The starting design was a 65-residue minibinder directed at the glycerol uptake operon antiterminator from Bacillota.

Target sequence: MTKSKFLETLEISPINAAIKKEEDLNDLIGLDLSFVFVLSSDIIRLEDIVKKLQKQGKFPFVHTDMLTGMASNPILVDYFYKKFGNSCGILTTKNSIVEAAVRKDIRVVQRVFLIDSISVEVNIRSLKKNTPDAIEVMPGVIPKGIRFLKKEMKSIPIIAGGLVETKEEIMEALKAGGVGVSTTKKALWTL

Starting binder sequence: NARPRLRAPMIRVLVVFNDQMRKIRDRIEAAGGPAKSSDLQAELERVRREDDRVEAEYKARIAAL

Computed backbone of the complex, before any changes:
């Protein structure tokens, strides 16, 4: 998937699924959504999970920090490129993986945690040096945090993730300037 | 795919309704609660019904595909 197609898809598909377990794939079949965040996986199941999502017409983002059996360093980007080409994206907290993914033109979403004002400032400086295709802000239920990041990082799409469990929380995240949300709540996947 | 192109406009309308409902709830609280703000309660219920109608219309259109 090209960067331009990714950005267009975020705009027209604002609700994204996040899954914790491979069995959750069954609940995505036929649903009106494009992106699926695979929050946890292992090197034995990775290929089959990605293939199953692609067969459903979904585009997976694999959380490589939580990929059991694979070191979380930039060489994993070369593995993803050889294995999946441009048909699988990366979800990560790590700047070095973002940089490697951008260099390979692999879609990359960076998770950014809103802990306190000092850590947010550090994150902003890092994002300016190593700019991902989008940010997943955590937790996604702090509208003032979303507004602040949107103001500081005007050109980067923001996905609100973590603890997004109600329709109202989705609407508040979008109002605050999020392009979309990610949620593990299956009932929200059909909104 | 036609489904995502229908969903995004619906969700943007729902964002507007959610914001309207929140503002009406704030005004009800400022007025001293629902019992002291019957006009605001009626307005809130009207916006809530429109929100439900828009979501139901989207789901009906998707089911027809």
């Amino acid at each position: 998937m090209t960067k331009s197609k990714f950005l267009e898809t975020l705009e027209i598909s604002p609700i994204n699924a996040a899954i914790k377990k491979e069995e959750d794939l069954n609940d995505l079949i036929g649903l009106d959504l494009s992106f699926v965040f695979v929050l946890s996986s292992d090197i034995i199941r990775l290929e089959d999970i990605v293939k199953k999502l692609q067969k459903q017409g979904k585009f997976p983002f694999v959380h490589t920090d939580m990929l059991t059996g694979m070191a979380s360093n930039p060489i994993l980007v070369d593995y993803f490129y050889k294995k999946f080409g441009n048909s699988c994206g990366i979800l990560t907290t790590k700047n070095s993986i973002v940089e490697a993914a951008v260099r390979k033109d692999i879609r990359v979403v960076q998770r950014v945690f809103l802990i306190d004002s000092i850590s947010v400032e550090v994150n902003i400086r890092s994002l300016k040096k190593n700019t991902p295709d989008a940010i997943e802000v955590m937790p996604g239920v702090i509208p003032k945090g979303i507004r602040f990041l949107k103001k500081e990082m005007k050109s980067i799409p923001i996905i609100a993730g973590g603890l997004v469990e109600t329709k109202e929380e989705i609407m508040e995240a979008l109002k605050a300037g999020g392009v979309g949300v990610s949620t593990t709540k299956k009932a929200l996947w059909t909104l | 795919n036609a489904r995502p192109r229908l969903r995004a406009p619906m969700i943007r309308v729902l964002v507007v309704f959610n914001d309207q409902m929140r503002k009406i709830r704030d005004r009800i609280e400022a007025a001293g609660g629902p019992a002291k703000s019957s006009d605001l309660q009626a307005e809130l219920e009207r916006v809530r019904r429109e929100d439900d109608r828009v979501e139901a219309e989207y789901k009906a259109r998707i089911a027809a595909l």

All structures were modeled, and every effect on binding was a prediction drawn from them, not a measurement.

Binder helix 1 supplied most of the interface. Its Pro4 and Ala8 rested on target Ile12, and its Ile11 on target Pro14 and Ile15. Further along, binder Leu14, Val15 and Asn18 gathered around target Met171, while binder Arg7 hydrogen-bonded to the target backbone at Asp32, Trp189 and Leu191. From helix 2, binder Asp51 and Glu55 formed salt bridges with target Lys167, and binder Tyr58 hydrogen-bonded to target Asp32.

Each trial mutated the best binder so far, called the parent sequence, and was compared with it.

## Trial 1: Ile11Tyr, Asn18Met

Binder Ile11 lay against target Pro14 and Ile15, and binder Asn18 against target Met171. With both mutated, predicted affinity was far lower, and the binder could not be placed reliably. Tyrosine may have been too bulky and polar for the hydrophobic patch, although its effect was not separated from that of methionine.

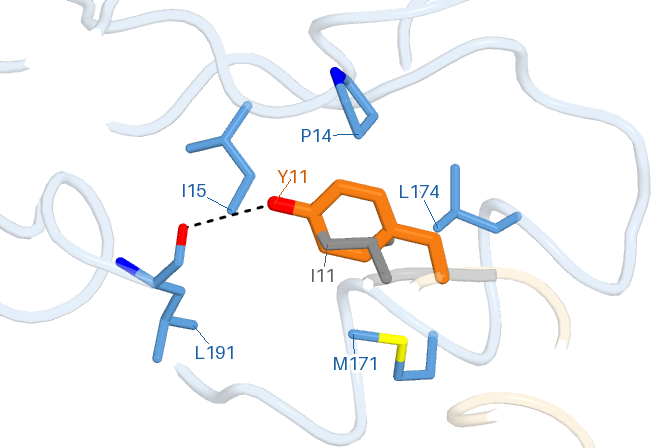
Ile11Tyr near target Pro14, Ile15 and Met171, with the old side chain gray, the new one orange and target residues blue. Here and below, any dashes link polar atoms that lie close in one sampled model; a bond that most other predictions lack is treated as absent in the text.

## Trial 2: Arg3Ile, Ala8Ser, Met10His, Arg12Leu

Binder Arg3 touched target Asp32, and binder Ala8 target Ile12. The binder's Met10 only grazed target Leu191, and its Arg12 had no consistent partner. The calculation strongly disfavored this set and gave no dependable binding geometry. Removing a positive charge beside an aspartate and putting a hydroxyl beside an isoleucine were both plausible costs.

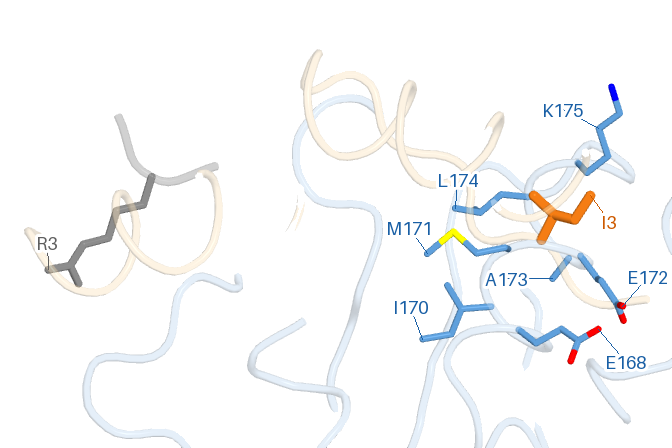
Arg3Ile, with the variant overlaid on the parent's pose and target Glu168, Met171 and Lys175 drawn.

## Trial 3: Arg7Leu, Ala8Leu, Leu14Val, Arg25Lys

Binder Arg7 bonded to the target backbone, and binder Ala8, Leu14 and Arg25 met target Ile12, Met171 and, marginally, Glu168, respectively. The variant scored far below the parent sequence, and its position was uncertain. Leucine cannot make arginine's side-chain hydrogen bonds, which made Arg7Leu a likely but unisolated cause.

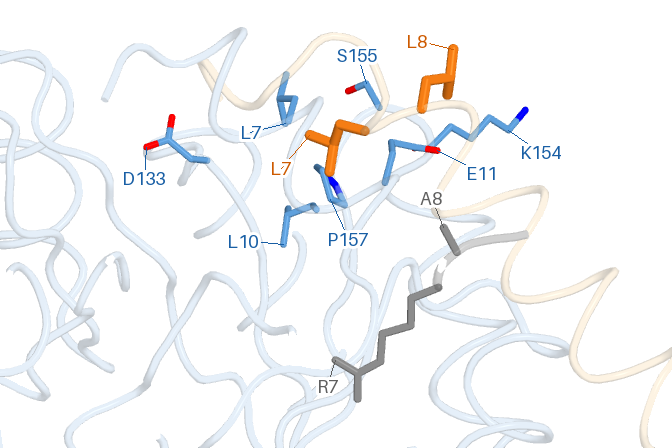
Arg7Leu and Ala8Leu, overlaid on the parent's pose, with target Leu7, Leu10 and Glu11 among the residues drawn.

## Trial 4: Arg7Trp, Ala8Lys, Arg12Tyr, Asp19Asn

Besides its backbone bonds, binder Arg7 leaned on target Ile15, while binder Ala8 met target Ile12. The binder's Arg12 was unpaired, and its Asp19 brushed target Lys175. These mutations were expected to hurt binding greatly, and no trustworthy complex emerged. Loss of the arginine bonds, or a new charge beside a hydrophobic surface, could have contributed.

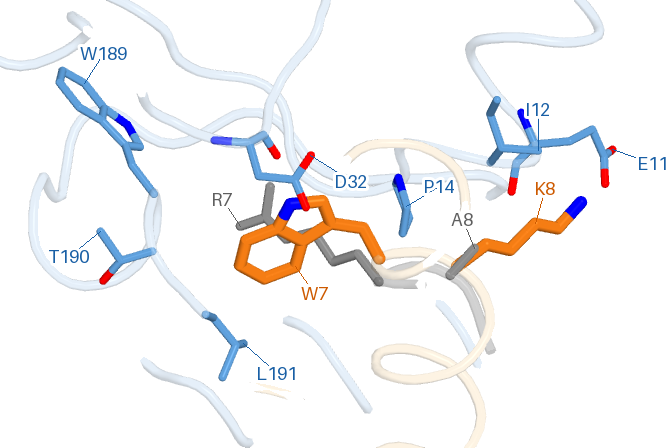
Arg7Trp and Ala8Lys, overlaid on the parent's pose, with target Ile12, Asp32, Trp189 and Leu191.

## Trial 5: Pro4Gln, Gln20Pro, Arg22Asn, Ala60Arg

Of these binder residues, only Pro4 had a steady partner, target Ile12. Predicted affinity was much lower, with no well-defined binding mode. Proline lacks the backbone NH needed in mid-helix, so Gln20Pro may have distorted helix 1 even from outside the interface.

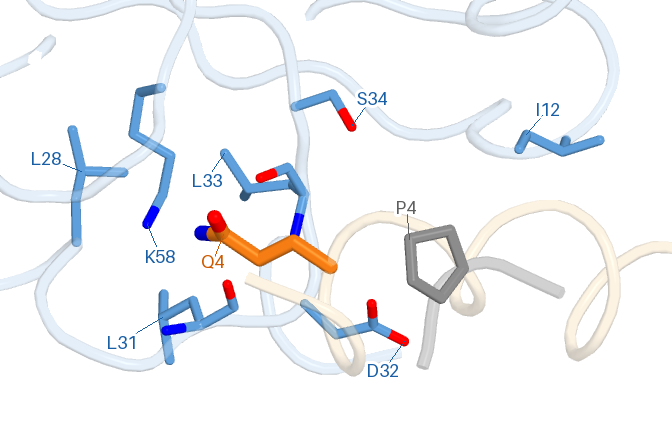
Pro4Gln, overlaid on the parent's pose, with target Ile12, Asp32 and Ser34.

## Trial 6: Arg12Asn, Glu55Leu

Binder Glu55 paired with target Lys167 and touched target Leu191, whereas binder Arg12 made no lasting contact. The double mutant was heavily disfavored by the calculation and could not be positioned with confidence. Loss of the salt bridge was the simplest explanation, though both mutations came together.

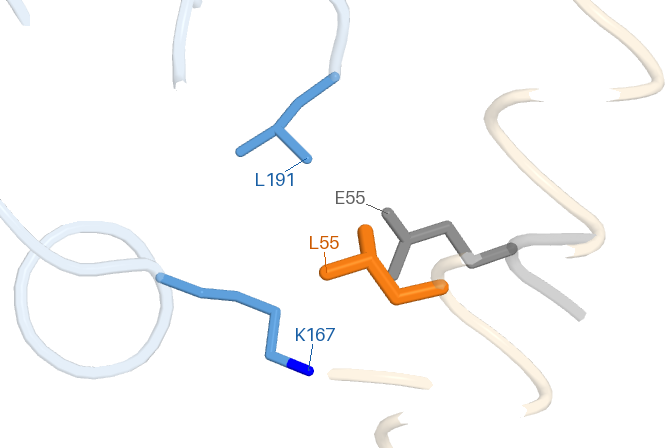
Glu55Leu with target Lys167 and Leu191.

## Trial 7: Asp19Glu

Binder Asp19 made only glancing contact with target Lys175. Lengthening it by a methylene gave a variant that scored below the parent sequence. The new carboxylate sat close to target Glu172, suggesting repulsion between like charges.

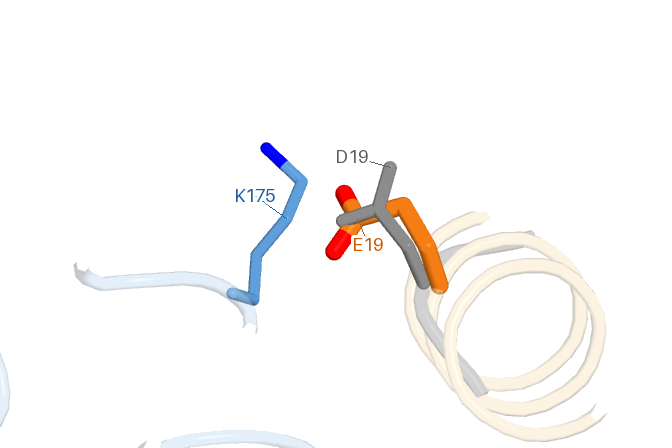
Asp19Glu with target Lys175.

## Trial 8: Ala8Ile, Ile11Phe, Arg12Lys, Asp19Glu

Binder Ala8 and Ile11 together covered target Ile12, Pro14 and Ile15. The binder's Arg12 had no steady partner, and its Asp19 skimmed target Lys175. Predicted affinity was far lower, and the model left the binder's placement unresolved. Asp19Glu had already been unfavorable alone, and an aromatic ring at position 11 may have added crowding, as suspected in trial 1.

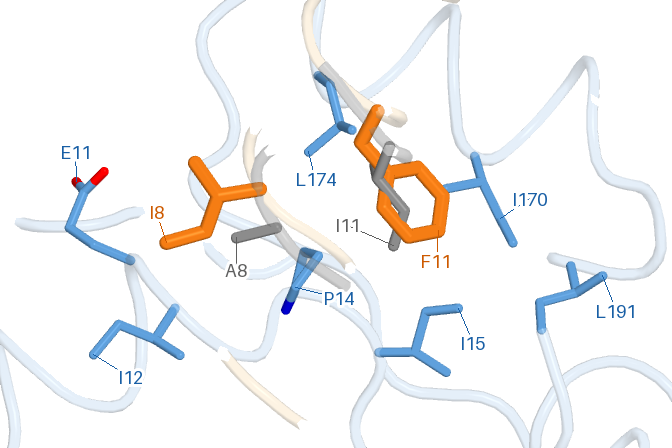
Ile11Phe and Ala8Ile with target Ile12, Pro14, Ile15 and Leu174.

## Trial 9: Pro4Lys

Binder Pro4 rested on target Ile12. The calculation favored lysine here, and the variant became the parent sequence. Lys4 kept that contact, reached target Asp32 and hydrogen-bonded to target Ser34. Elsewhere, binder Asp19 and Lys59 gained contact with target Lys175 and Leu191, respectively, while binder Arg7 lost its bond to the backbone of target Asp32. Lysine probably suited this mixed surface because its hydrocarbon stem could cover the isoleucine while its charged tip reached polar groups.

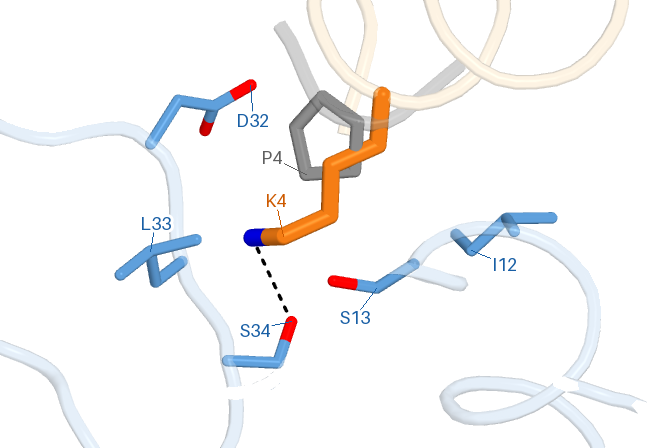
Pro4Lys with target Ile12, Asp32 and Ser34.

## Trial 10: Leu14Trp

In the new parent sequence, binder Leu14 lay against target Lys167 and Met171. Tryptophan scored far below leucine and yielded no reliable arrangement of the two chains. Its indole ring was probably too large for the space.

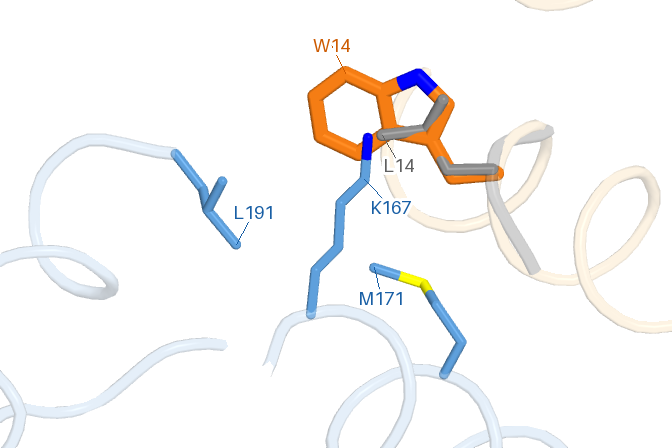
Leu14Trp with target Lys167, Met171 and Leu191.

## Trial 11: Lys4Ala, Ile11Thr

Binder Lys4 contacted target Ile12, Asp32 and Ser34, and binder Ile11 covered target Pro14 and Ile15. Shortening both was expected to hurt severely. Ala4 retained only target Ile12, and Thr11 merely grazed target Pro14, Met171 and Leu174. Binder Ala8 also lost touch with target Ile12. Binder Asn18 reached target Glu168, and binder Arg22 paired with target Glu172 but approached the like-charged target Lys175. These gains apparently could not offset the lost packing and hydrogen bonding.

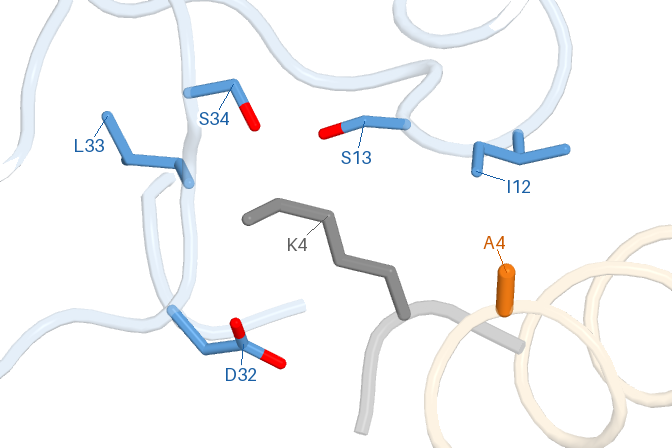
Lys4Ala with target Ile12, Asp32 and Ser34.

## Trial 12: Lys4Gln, Arg25Glu, Gly33Asp, Ala64Arg

Binder Lys4 spanned target Ile12, Asp32 and Ser34, and binder Arg25 just reached target Glu168. The other two positions had no regular partner. Predicted affinity was lower for this variant. Gln4 still touched target Ile12 and hydrogen-bonded to target Ser13, Ser34 and the Asp32 backbone, and binder Arg22 gained a salt bridge with target Glu172. The other new residues made no steady contact. Losing positive charge near target Asp32 and Glu168 may have outweighed the added bonds.

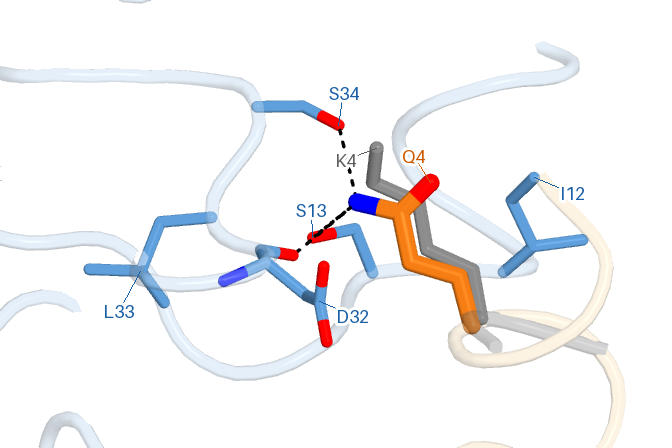
Lys4Gln with target Ile12, Ser13, Asp32 and Ser34.

## Trial 13: Glu55Asp

Binder Glu55 formed a salt bridge with target Lys167. Aspartate was strongly disfavored by the calculation. It carried the same charge but held no steady contact with the target, probably because it was too short. Together with trial 6, this suggested that the position needed both negative charge and reach.

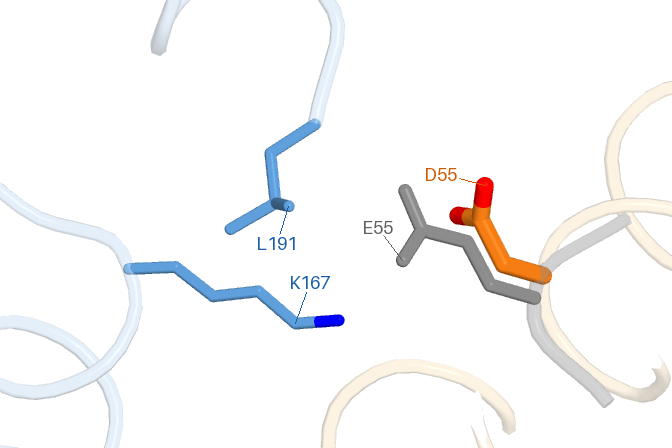
Glu55Asp with target Lys167 and Leu191.

## Trial 14: Asn1Ser, Ala8Leu, Arg25Lys, Lys36Gly

Binder Ala8 touched target Ile12. The binder's Asn1 brushed target Lys5 and Ile12, its Arg25 brushed target Glu168, and its loop residue Lys36 had no stable partner. The variant scored above the parent sequence, and all four mutations were carried forward.

Leu8 covered target Pro14 as well as Ile12. Ser1 and Lys25 only skimmed target Asp32 and Glu168, respectively, Gly36 remained unengaged, and binder Asp19 lost its packing and salt bridge with target Lys175. Broader hydrophobic coverage by Leu8 was a plausible benefit, but it was not isolated. Ala8Leu and Arg25Lys had also appeared in trial 3, which pointed to Arg7Leu or Leu14Val as the problem there.

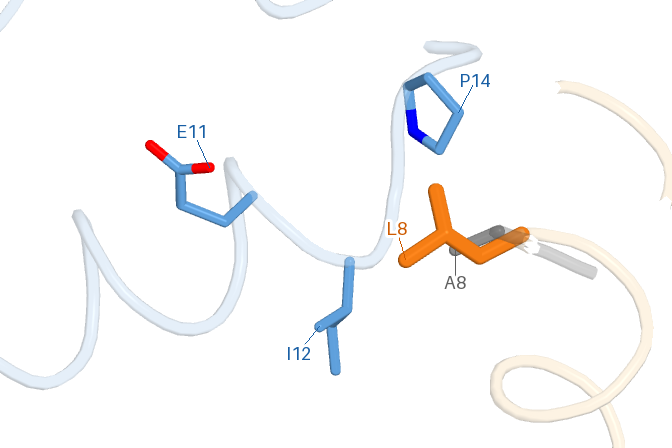
Ala8Leu with target Glu11, Ile12 and Pro14.

## Trial 15: Leu14Met, Asn18Ser

Both binder residues lay on target Met171, and Asn18 also hydrogen-bonded to target Glu172. Replacing them left predicted affinity far lower. Met14 touched target Lys167, Met171 and Leu191, while Ser18 stayed on target Met171 without the hydrogen bond. Binder Asp19 regained target Lys175, but binder Arg22 came near that same positive charge. Binder Lys4 lost contact with target Ser13 and a salt bridge with target Asp32, and binder Ile11 left target Ile15. The pair may therefore have unsettled the seating of helix 1 well beyond the mutated sites.

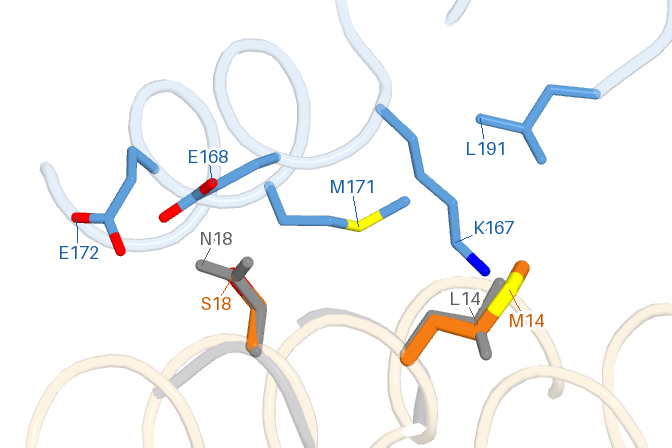
Leu14Met and Asn18Ser with target Lys167, Met171, Glu172 and Leu191.

## Trial 16: Pro9Glu, Asp39Glu

Neither binder Pro9, in helix 1, nor binder Asp39, in helix 2, consistently touched the target. The two mutations were expected to help and were retained. The glutamates made no steady contact either, but binder Lys25 gained a salt bridge with target Glu168, and binder Lys4 settled against target Asp32 while leaving target Ser13. Contacts at the mutated sites did not explain the result. Glutamate favors helices more than proline or aspartate does, so a steadier fold was one possibility.

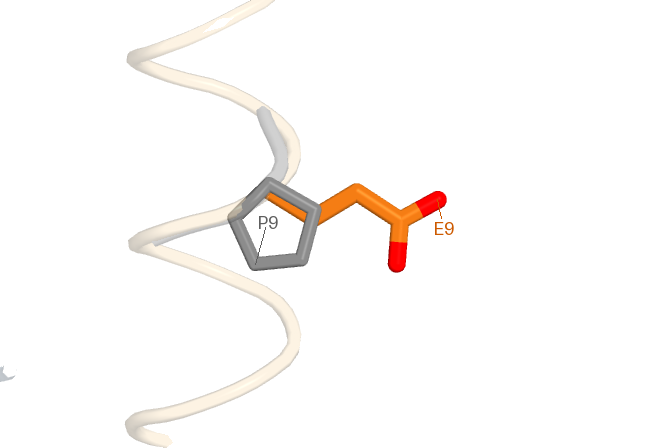
Pro9Glu, with no target residue close enough to be drawn.

## Final design

The best design overall came from trial 16: SARKRLRLEMIRVLVVFNDQMRKIKDRIEAAGGPAGSSELQAELERVRREDDRVEAEYKARIAAL

It carried Asn1Ser, Pro4Lys, Ala8Leu, Pro9Glu, Arg25Lys, Lys36Gly and Asp39Glu. Its predicted affinity was far higher than that of the starting design, and its interface was modeled with confidence.

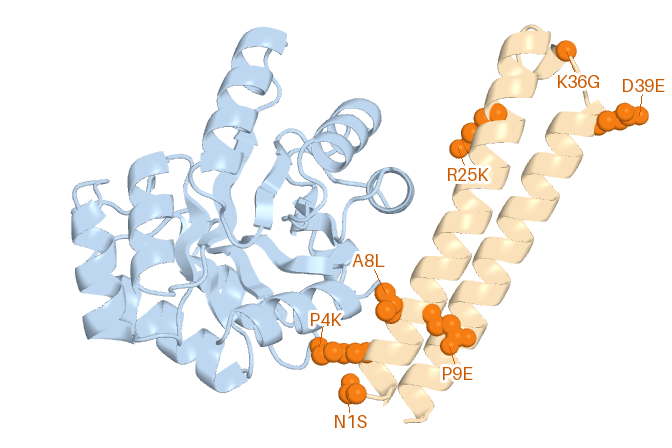
The whole final complex, with the target pale blue, the binder pale orange and side chains that differ from the start as orange spheres.

## What the predictions favored

The predictions favored a stripe of medium-sized aliphatic side chains along binder helix 1: Leu8 on target Ile12 and Pro14, Ile11 on target Pro14 and Ile15, Leu14 on target Met171, and Val15 on target Met171, Leu174 and Lys175. Binder Asn18 continued the stripe onto target Glu168 and Met171.

Around this core, they favored complementary charges with enough reach. Binder Lys4, the only gain isolated by a single mutation, paired with target Asp32 and hydrogen-bonded to target Ser34. Binder Arg7 linked target Asp32 and the backbone of target Leu191, and binder Lys25 met target Glu168. On helix 2, binder Asp51 and Glu55 held target Lys167, with the full length of glutamate preferred at position 55.

The clearest binder changes to avoid, each tested alone, were tryptophan at 14, aspartate at 55 and, less severely, glutamate at 19. Combined mutations argued more tentatively against aromatic or small polar residues at 11, replacing Arg7, removing the charge at 4, changing Leu14 and Asn18 together, and placing proline within helix 1.